Scientist: The target is nickel-responsive regulator 1: MPILSFSVPEQMVEAMDEIQKTRGFSGRSELVRASIRLMFEDTKEKNSLKGPKNAILVVTHNEDNEESVTRLKHRFEEIVRTHIHNKITRNNCVELFLLEGDGPRVAAMTEAFQKDDGMKSVKLLTI

The starting binder is an 86-residue minibinder: NNPARIMYRILKKLAKILLELIRGEVDDYEKTRAKLEKYEAQLEEFEENDGDDEDARNIYEAAVEVLAKAKELLAELEAEEAEAQQ

The predicted pose of the binder on its target:
Amino acid sequence: MPILSFSVPEQMVEAMDEIQKTRGFSGRSELVRASIRLMFEDTKEKNSLKGPKNAILVVTHNEDNEESVTRLKHRFEEIVRTHIHNKITRNNCVELFLLEGDGPRVAAMTEAFQKDDGMKSVKLLTI
Amino acid sequence: NNPARIMYRILKKLAKILLELIRGEVDDYEKTRAKLEKYEAQLEEFEENDGDDEDARNIYEAAVEVLAKAKELLAELEAEEAEAQQ
Repeated sequence: MPILSFSVPEQMVEAMDEIQKTRGFSGRSELVRASIRLMFEDTKEKNSLKGPKNAILVVTHNEDNEESVTRLKHRFEEIVRTHIHNKITRNNCVELFLLEGDGPRVAAMTEAFQKDDGMKSVKLLTI
Repeated sequence: NNPARIMYRILKKLAKILLELIRGEVDDYEKTRAKLEKYEAQLEEFEENDGDDEDARNIYEAAVEVLAKAKELLAELEAEEAEAQQ
């Protein structure tokens, strides 16, 4: 059984500890394994997107990340039918993208936002 | 019920209506207006509740904007139809 070490931000450590307590994991190793299984199932779900799709992509981020959002939106502009930007507070901006396009492109856009560390939350809703 | 899940459900319904309006796929403007008014009432109920859930509040704000856009487009389509009617 290999022993691995890695660094994480302090805020993520706090989240891990809270999840471990509330979800009843026996240790960090069990939490990590469960998290990897969830990521694997999420990947399978995205890979099931086929053909033309309509979807809503909801992204939250702080004000400092608006440039990244603009860049990502431009990269996937062909599937964006409507973009609604709502700045609730300086630390709480909500982007809503109404998407219409090829399923793999919808999945790719979702993944691109999920990979950006500046995004607080990324949720895809198929319609 | 999780308030964020409720707001996501409403947002999904409103976004579907907005998309149908954009595509010109709506046959019954009165029925569509009734649906928008129904969802508007549900959003008003959420605003009246003490919702401290940040996710639910964010989605509520997004849903209000989608509703506004849908109402604007529907009003434009109704006006166009009224001018075309005999």

Where do they meet?

Colleague: The binder's first and third helices lie across the target's strands. Target residues Ile56, Val58, Ile84, Val94, Leu96, Leu98 and Leu125 offer a hydrophobic surface, accompanied by charged Arg81, Glu100 and Lys123. All structures and binding effects here are model predictions, so experiments might show something different.

Scientist: Will L11I+E65M let the binder engage the target more strongly?

Colleague: Yes, far more strongly in the prediction, making this design the incumbent. In the first helix, Ile11 contacts target Ile56, where leucine met Leu96. In the third, Glu65 rested on target Ile84, while Met65 also reaches His85, Asn86 and Val94. A flexible, nonpolar side chain plausibly suits that patch better than a charge, though the mutations can't be credited separately. Binder Asp55 also gains a salt bridge with target Lys123.

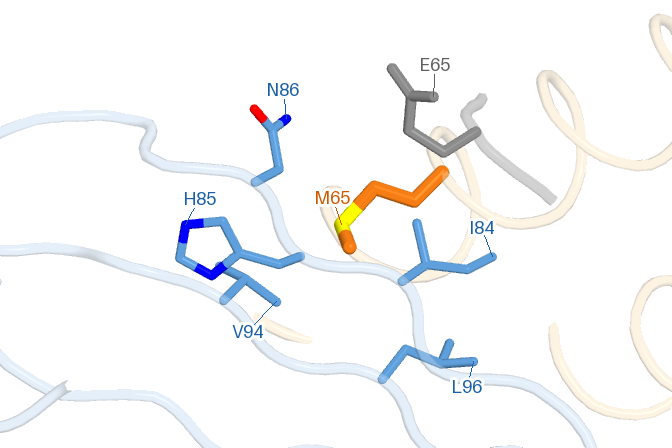
E65M near Ile84, His85, Asn86, Val94 and Leu96, with the old side chain gray, the new one orange and target residues blue. Here and below, any dashes link polar atoms that lie close in one sampled model; the text goes by what most predictions agree on, which may be fewer bonds.

Scientist: What's the verdict on D55F+I59Y: tighter, looser or the same?

Colleague: Much looser, as modelled, so the incumbent stays. Phe55 gives up the salt bridge to target Lys123 and finds no lasting partner. Tyr59 lies against that lysine, abandoning isoleucine's contact with target Val58. Either loss could matter.

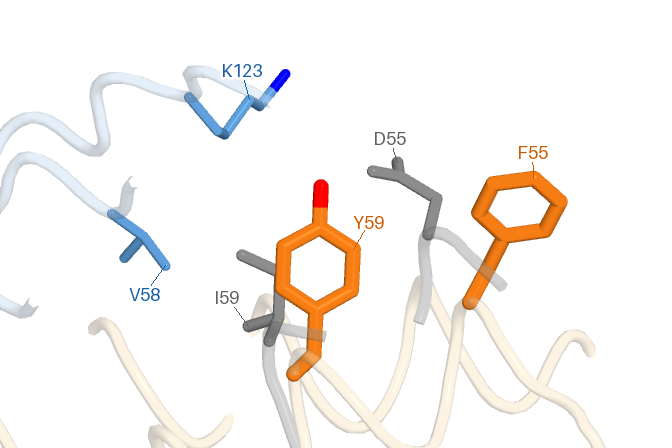
D55F+I59Y with target Val58 and Lys123.

Scientist: Does A15G compromise recognition of the target?

Colleague: No, predicted recognition improves, and we keep it. Ala15 sat against target Ile56, whereas Gly15 only grazes Ile56, Leu98 and Ile127. Glycine usually destabilizes a helix, but removing the methyl may let this one settle closer. Consistent with that, binder Ile22 now reaches target Arg81.

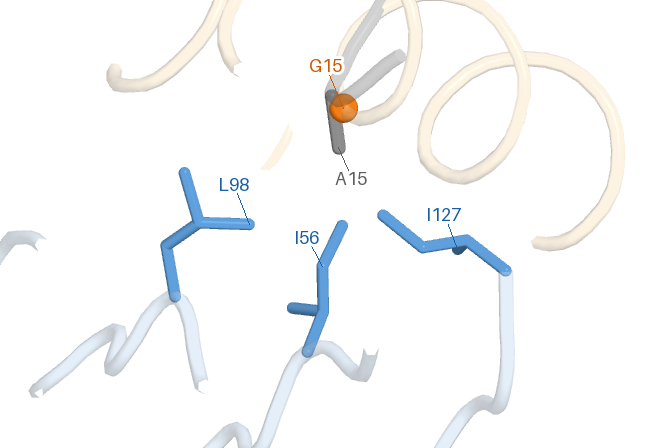
A15G beside target Ile56, Leu98 and Ile127.

Scientist: Does K16L+D55G+M65Y reduce binding?

Colleague: Yes, predicted binding falls sharply, and the design is dropped. The incumbent has Lys16 on target Ile127, Asp55 paired with Lys123, and Met65 spread over the Ile84 patch. All are replaced at once and no reliable bound arrangement emerges, so the damage can't be assigned.

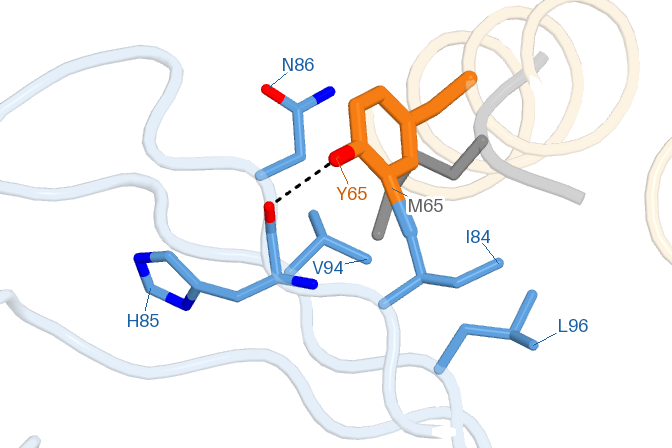
M65Y with target Ile84, His85, Asn86, Val94 and Leu96.

Scientist: What does L18A+I59V+A62I do to affinity?

Colleague: It reduces computed affinity, so we keep the incumbent. Ala18 hardly reaches target Leu98, which leucine covered, and Val59 loses target Val58. Ile62 contacts Val58, as alanine already did. The Asp55 salt bridge disappears too. Trimming hydrophobic side chains seems to cost more than the added bulk returns.

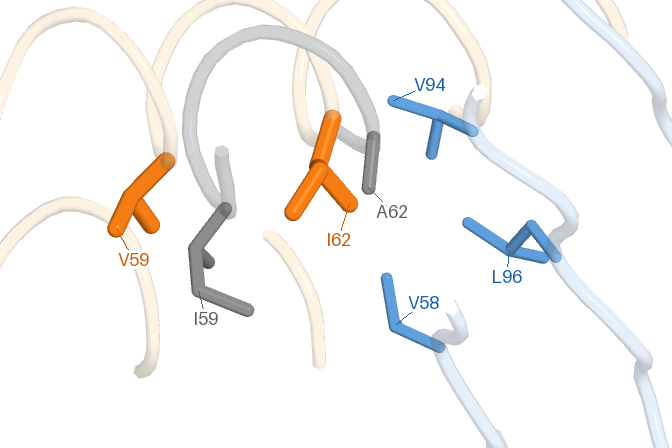
I59V+A62I near target Val58, Val94 and Leu96.

Scientist: Is the binder worse than the incumbent after D55Q?

Colleague: Yes, it is predicted to bind worse, and we discard it. Glutamine is polar but neutral, so it cannot replace aspartate's salt bridge with target Lys123, and it makes no other stable contact. As a lone mutation, this suggests the negative charge is useful.

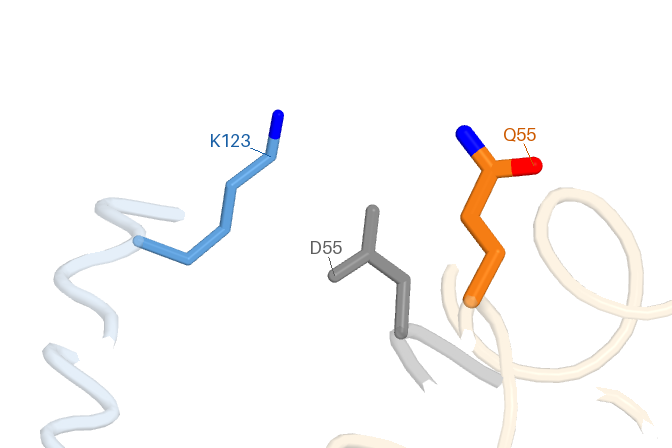
D55Q with target Lys123.

Scientist: Will G15D make the binder engage more strongly?

Colleague: No, far less strongly in the model, so glycine stays. Gly15 skims target Ile56, Leu98 and Ile127, while with aspartate no dependable complex is found. Forcing a charged group against that close hydrophobic surface is the likely problem.

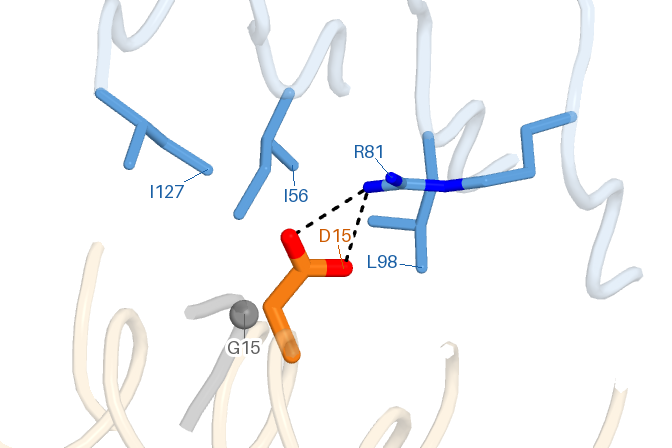
G15D near target Ile56, Arg81, Leu98 and Ile127.

Scientist: Tighter, looser or the same with K16R+R23A?

Colleague: Far looser by prediction, and the incumbent stands. Lys16 touched target Ile127. Arg23, despite lying near the like-charged target Arg81, hydrogen-bonded to Asn54 and formed a salt bridge with Glu100. The new design can't be placed with confidence. I suspect the alanine, which can make neither polar link, but the mutations come together.

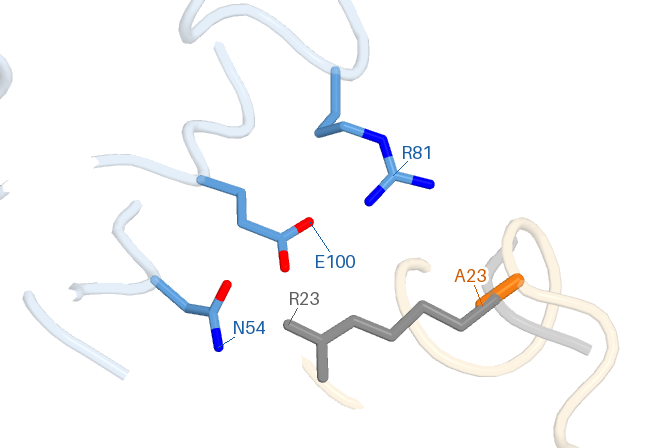
R23A with target Asn54, Arg81 and Glu100.

Scientist: Does K16H+N58H+K69Y compromise recognition?

Colleague: Yes, modelled recognition suffers badly, so none is kept. His16 retains the contact with target Ile127, and Tyr69 adds Thr82 to lysine's contact with Ile84. But His58 loses asparagine's contact with target Thr60, while binder Asp55 and Ile59 lose their partners. That stretch of the third helix may be displaced.

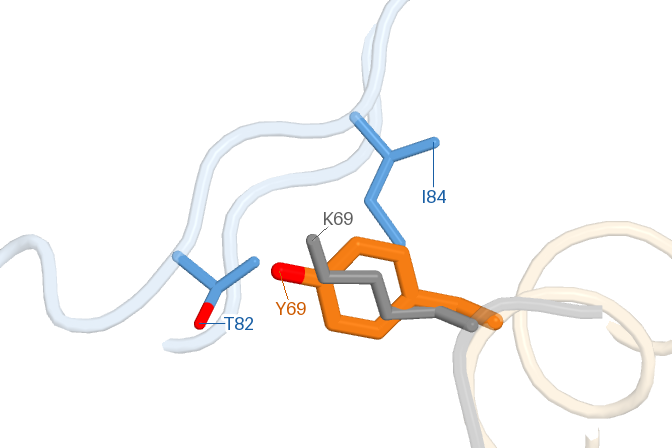
K69Y beside target Thr82 and Ile84.

Scientist: Does K16R+I22L+E61I reduce binding?

Colleague: No, it increases predicted binding, giving a new incumbent. Leu22 keeps isoleucine's contact with target Arg81, adds a hydrogen bond involving the backbone there, and reaches Thr82. Ile61 retains glutamate's contact with target Ile88 and adds Val94, a sensible match for a nonpolar side chain. Arg16 only brushes target Ile127. No mutation is isolated, but arginine being tolerated here points further toward R23A in the earlier loss.

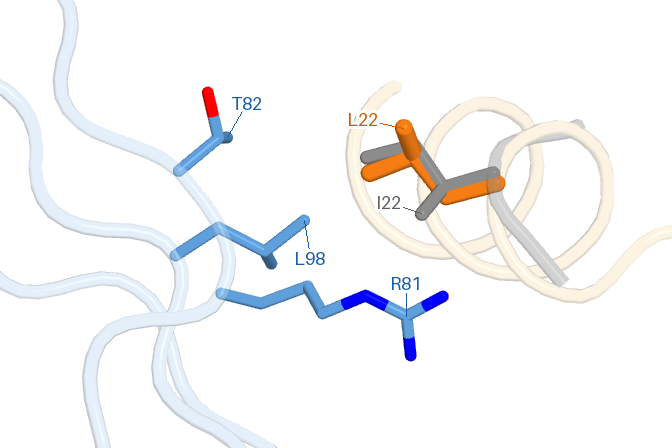
I22L with target Arg81, Thr82 and Leu98.

Scientist: What happens to affinity with K12R?

Colleague: Computed affinity stays about the same, so lysine remains. Lys12 lies on target Leu125 and Ile127. Arginine keeps Ile127 but exchanges Leu125 for a hydrogen bond to the backbone of Thr126, apparently an even trade.

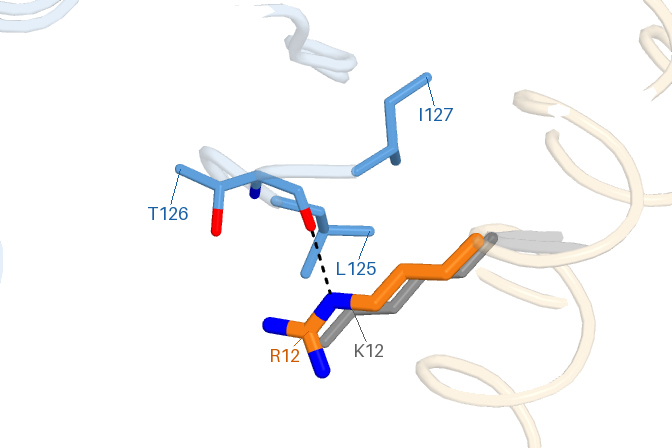
K12R near target Leu125, Thr126 and Ile127.

Scientist: Is the binder any worse after D50V+E81A?

Colleague: No, it is expected to bind about as well, and the incumbent is unchanged. Binder position 50 is in a loop and 81 is late in the third helix. Neither engages the target consistently, before or after, which probably explains why losing these charges matters little.

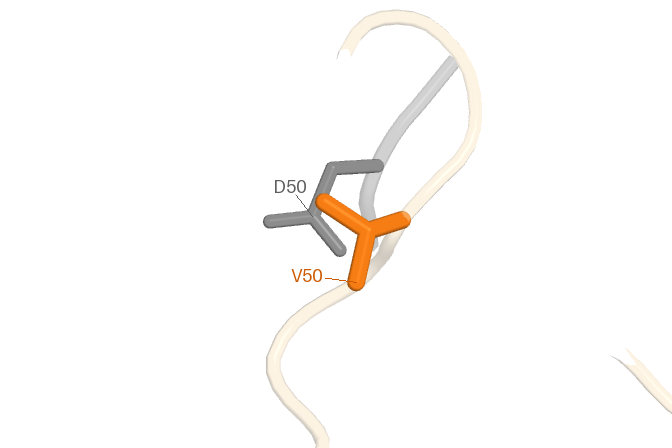
D50V, with no target residue close enough to be drawn.

Scientist: Will K12R+D55E+Q85N strengthen engagement?

Colleague: No, predicted strength is about level, so we pass it over. Arg12 again bonds to the backbone of target Thr126, and binder position 85 stays out of contact. In this incumbent Asp55 only grazes target Ser121 and Lys123, and the longer glutamate restores the salt bridge. However, binder Asn58 and Ile59 lose target Thr60 and Val58, perhaps cancelling the gain.

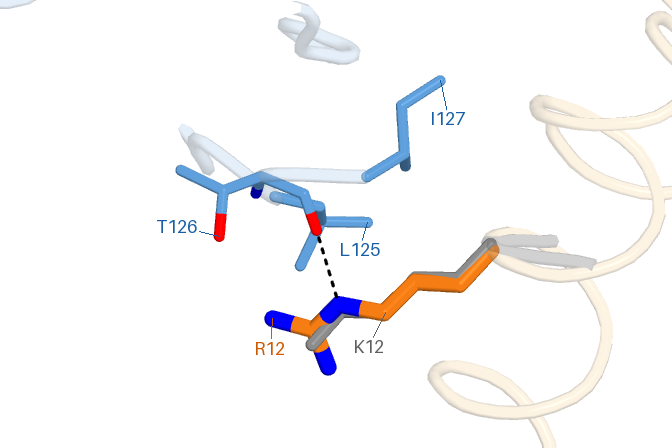
K12R with target Leu125, Thr126 and Ile127.

Scientist: Your verdict on K12S+K69I?

Colleague: Much looser in the prediction, and it is set aside. Binder Lys12 lay along target Leu125 and Ile127, and Lys69 along Ile84. With the replacements, no trustworthy bound structure appears. Lysine's long hydrocarbon stem can pack against nonpolar residues, and shorter side chains may lack the reach, though either mutation could be responsible.

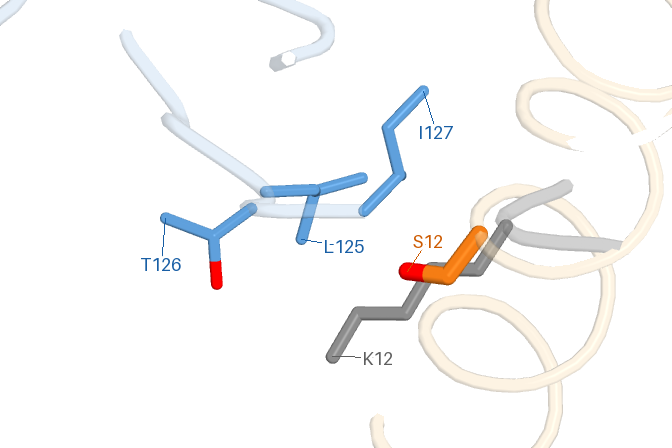
K12S beside target Leu125, Thr126 and Ile127.

Scientist: Is recognition compromised by L19M+L22F+R23L?

Colleague: Yes, severely in the model, so the incumbent holds. Met19 keeps leucine's contacts with target Asn54 and Leu98 and adds Glu100. Phe22 still touches target Arg81 but loses the hydrogen bond and Thr82. Leu23 forfeits arginine's links to Asn54 and Glu100. This end of the interface seems to need its polar bonds.

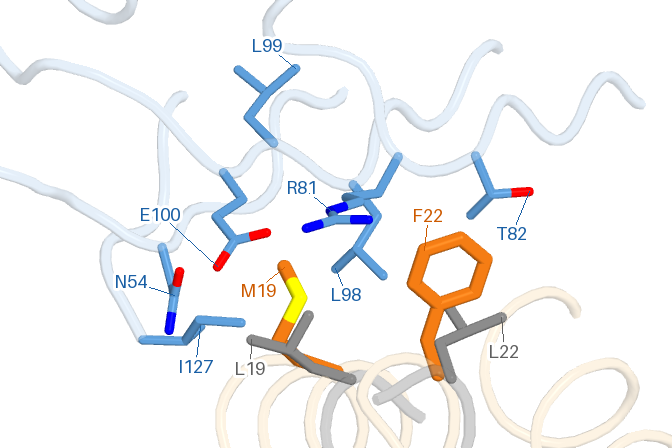
L19M+L22F near target Asn54, Arg81, Thr82, Leu98, Leu99, Glu100 and Ile127.

Scientist: Does R5N+K12R reduce binding?

Colleague: No, computed binding holds about steady, and we retain the incumbent. Binder position 5 has no regular target partner with either side chain. Arg12 repeats its trade of target Leu125 for the Thr126 backbone, and binder Arg16 settles onto Ile127 without evident benefit.

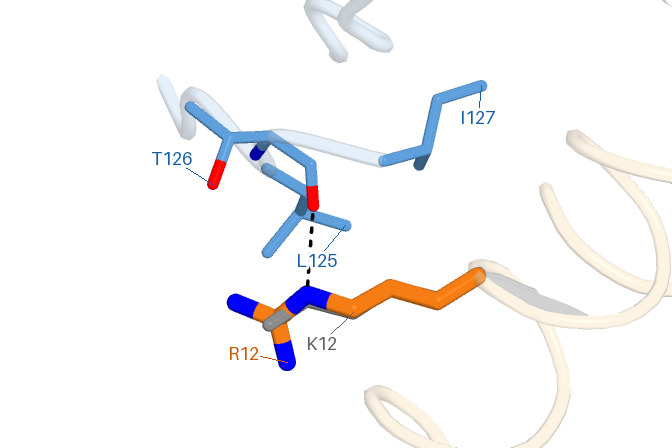
K12R alongside target Leu125, Thr126 and Ile127.

Scientist: What does K12R+G15A+R16Y do to affinity?

Colleague: It greatly reduces predicted affinity, so none carries forward. Arg12 bonds to the target's Thr126 backbone but lacks lysine's packing. Ala15 presses on target Ile56 and Ile127, which glycine skimmed, and Tyr16 makes as little contact as arginine did. K12R alone was neutral and glycine previously beat alanine, so crowding at 15 is plausible, though tyrosine may contribute.

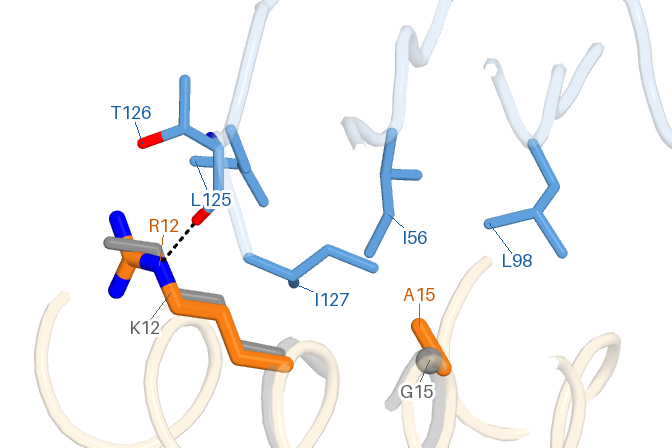
K12R+G15A with target Ile56, Leu98, Leu125, Thr126 and Ile127.

Scientist: Does Y8K+G15S+K69R leave a worse binder than the incumbent?

Colleague: No, it binds about the same in the model, and isn't adopted. Lys8 rests on target Leu125 as tyrosine did. Ser15 sits more firmly on Ile56 than glycine, and Arg69 keeps Ile84 while adding a hydrogen bond to Thr82. So position 15 can take a small side chain in this company, although that new bond might mask a cost.

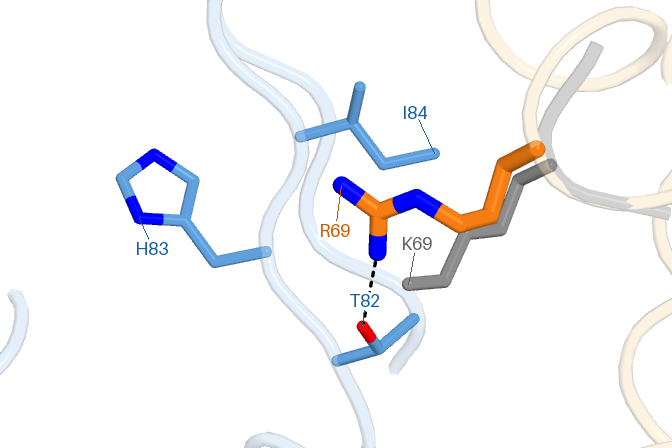
K69R near target Thr82, His83 and Ile84.

Scientist: Will D55E+N58L let the binder engage more strongly?

Colleague: Yes, more strongly by prediction, and it becomes the incumbent. Glu55 forms the salt bridge with target Lys123, which aspartate was only grazing. Leu58 keeps asparagine's contact with Thr60 and adds target Val58, although binder Ile59 leaves Val58 and Ile61 leaves Val94. D55E brought no gain in its earlier combination, so leucine's hydrophobic fit, or the pair together, may be what helps.

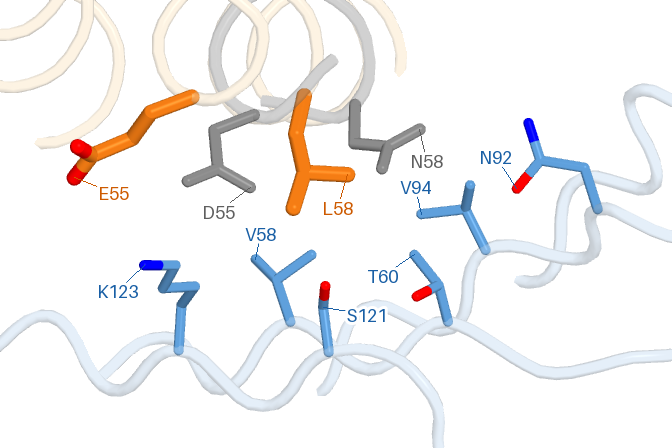
D55E+N58L with target Val58, Thr60, Asn92, Val94, Ser121 and Lys123.

Scientist: Which design is best overall?

Colleague: That one, carrying L11I+A15G+K16R+I22L+D55E+N58L+E61I+E65M. It is predicted to bind far better than the start, with a confidently modelled interface.

Its sequence is: NNPARIMYRIIKKLGRILLELLRGEVDDYEKTRAKLEKYEAQLEEFEENDGDDEEARLIYIAAVMVLAKAKELLAELEAEEAEAQQ

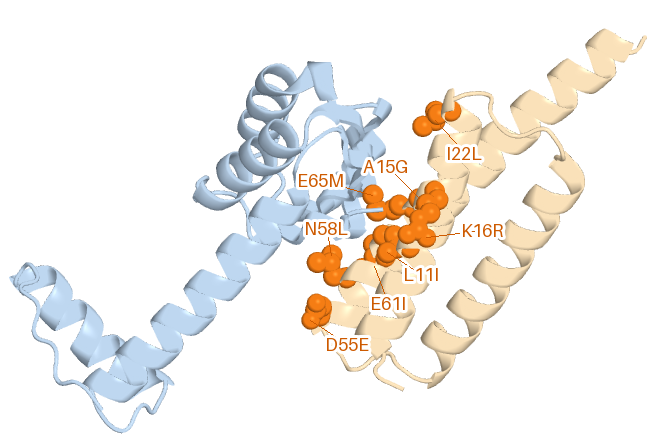
The whole final complex, with the target pale blue, the binder pale orange and side chains that differ from the start as orange spheres.

Scientist: So what does this target want from a binder?

Colleague: The predictions favor nonpolar side chains across its strands. From the binder's first helix, Ile11 covers target Ile56 and Leu125, Leu18 and Leu19 cover Leu98, and Leu22 meets Arg81 and Thr82. From the third, Leu58 and Ala62 cover target Val58, Met65 spans Ile84 to Val94, and Val66 meets Leu96.

Around that core, they favor arginine at binder position 23 for target Asn54 and Glu100, an acid at 55 that reaches Lys123, and long lysine or arginine side chains at 12 and 69. Position 15 should be tiny, with glycine preferred.

They argue against aspartate at 15 and losing the charge at 55. More tentatively, since these mutations came in groups, avoid replacing Arg23, shortening residues 12, 18 or 69, and putting aromatic rings at 16, 22, 58, 59 or 65.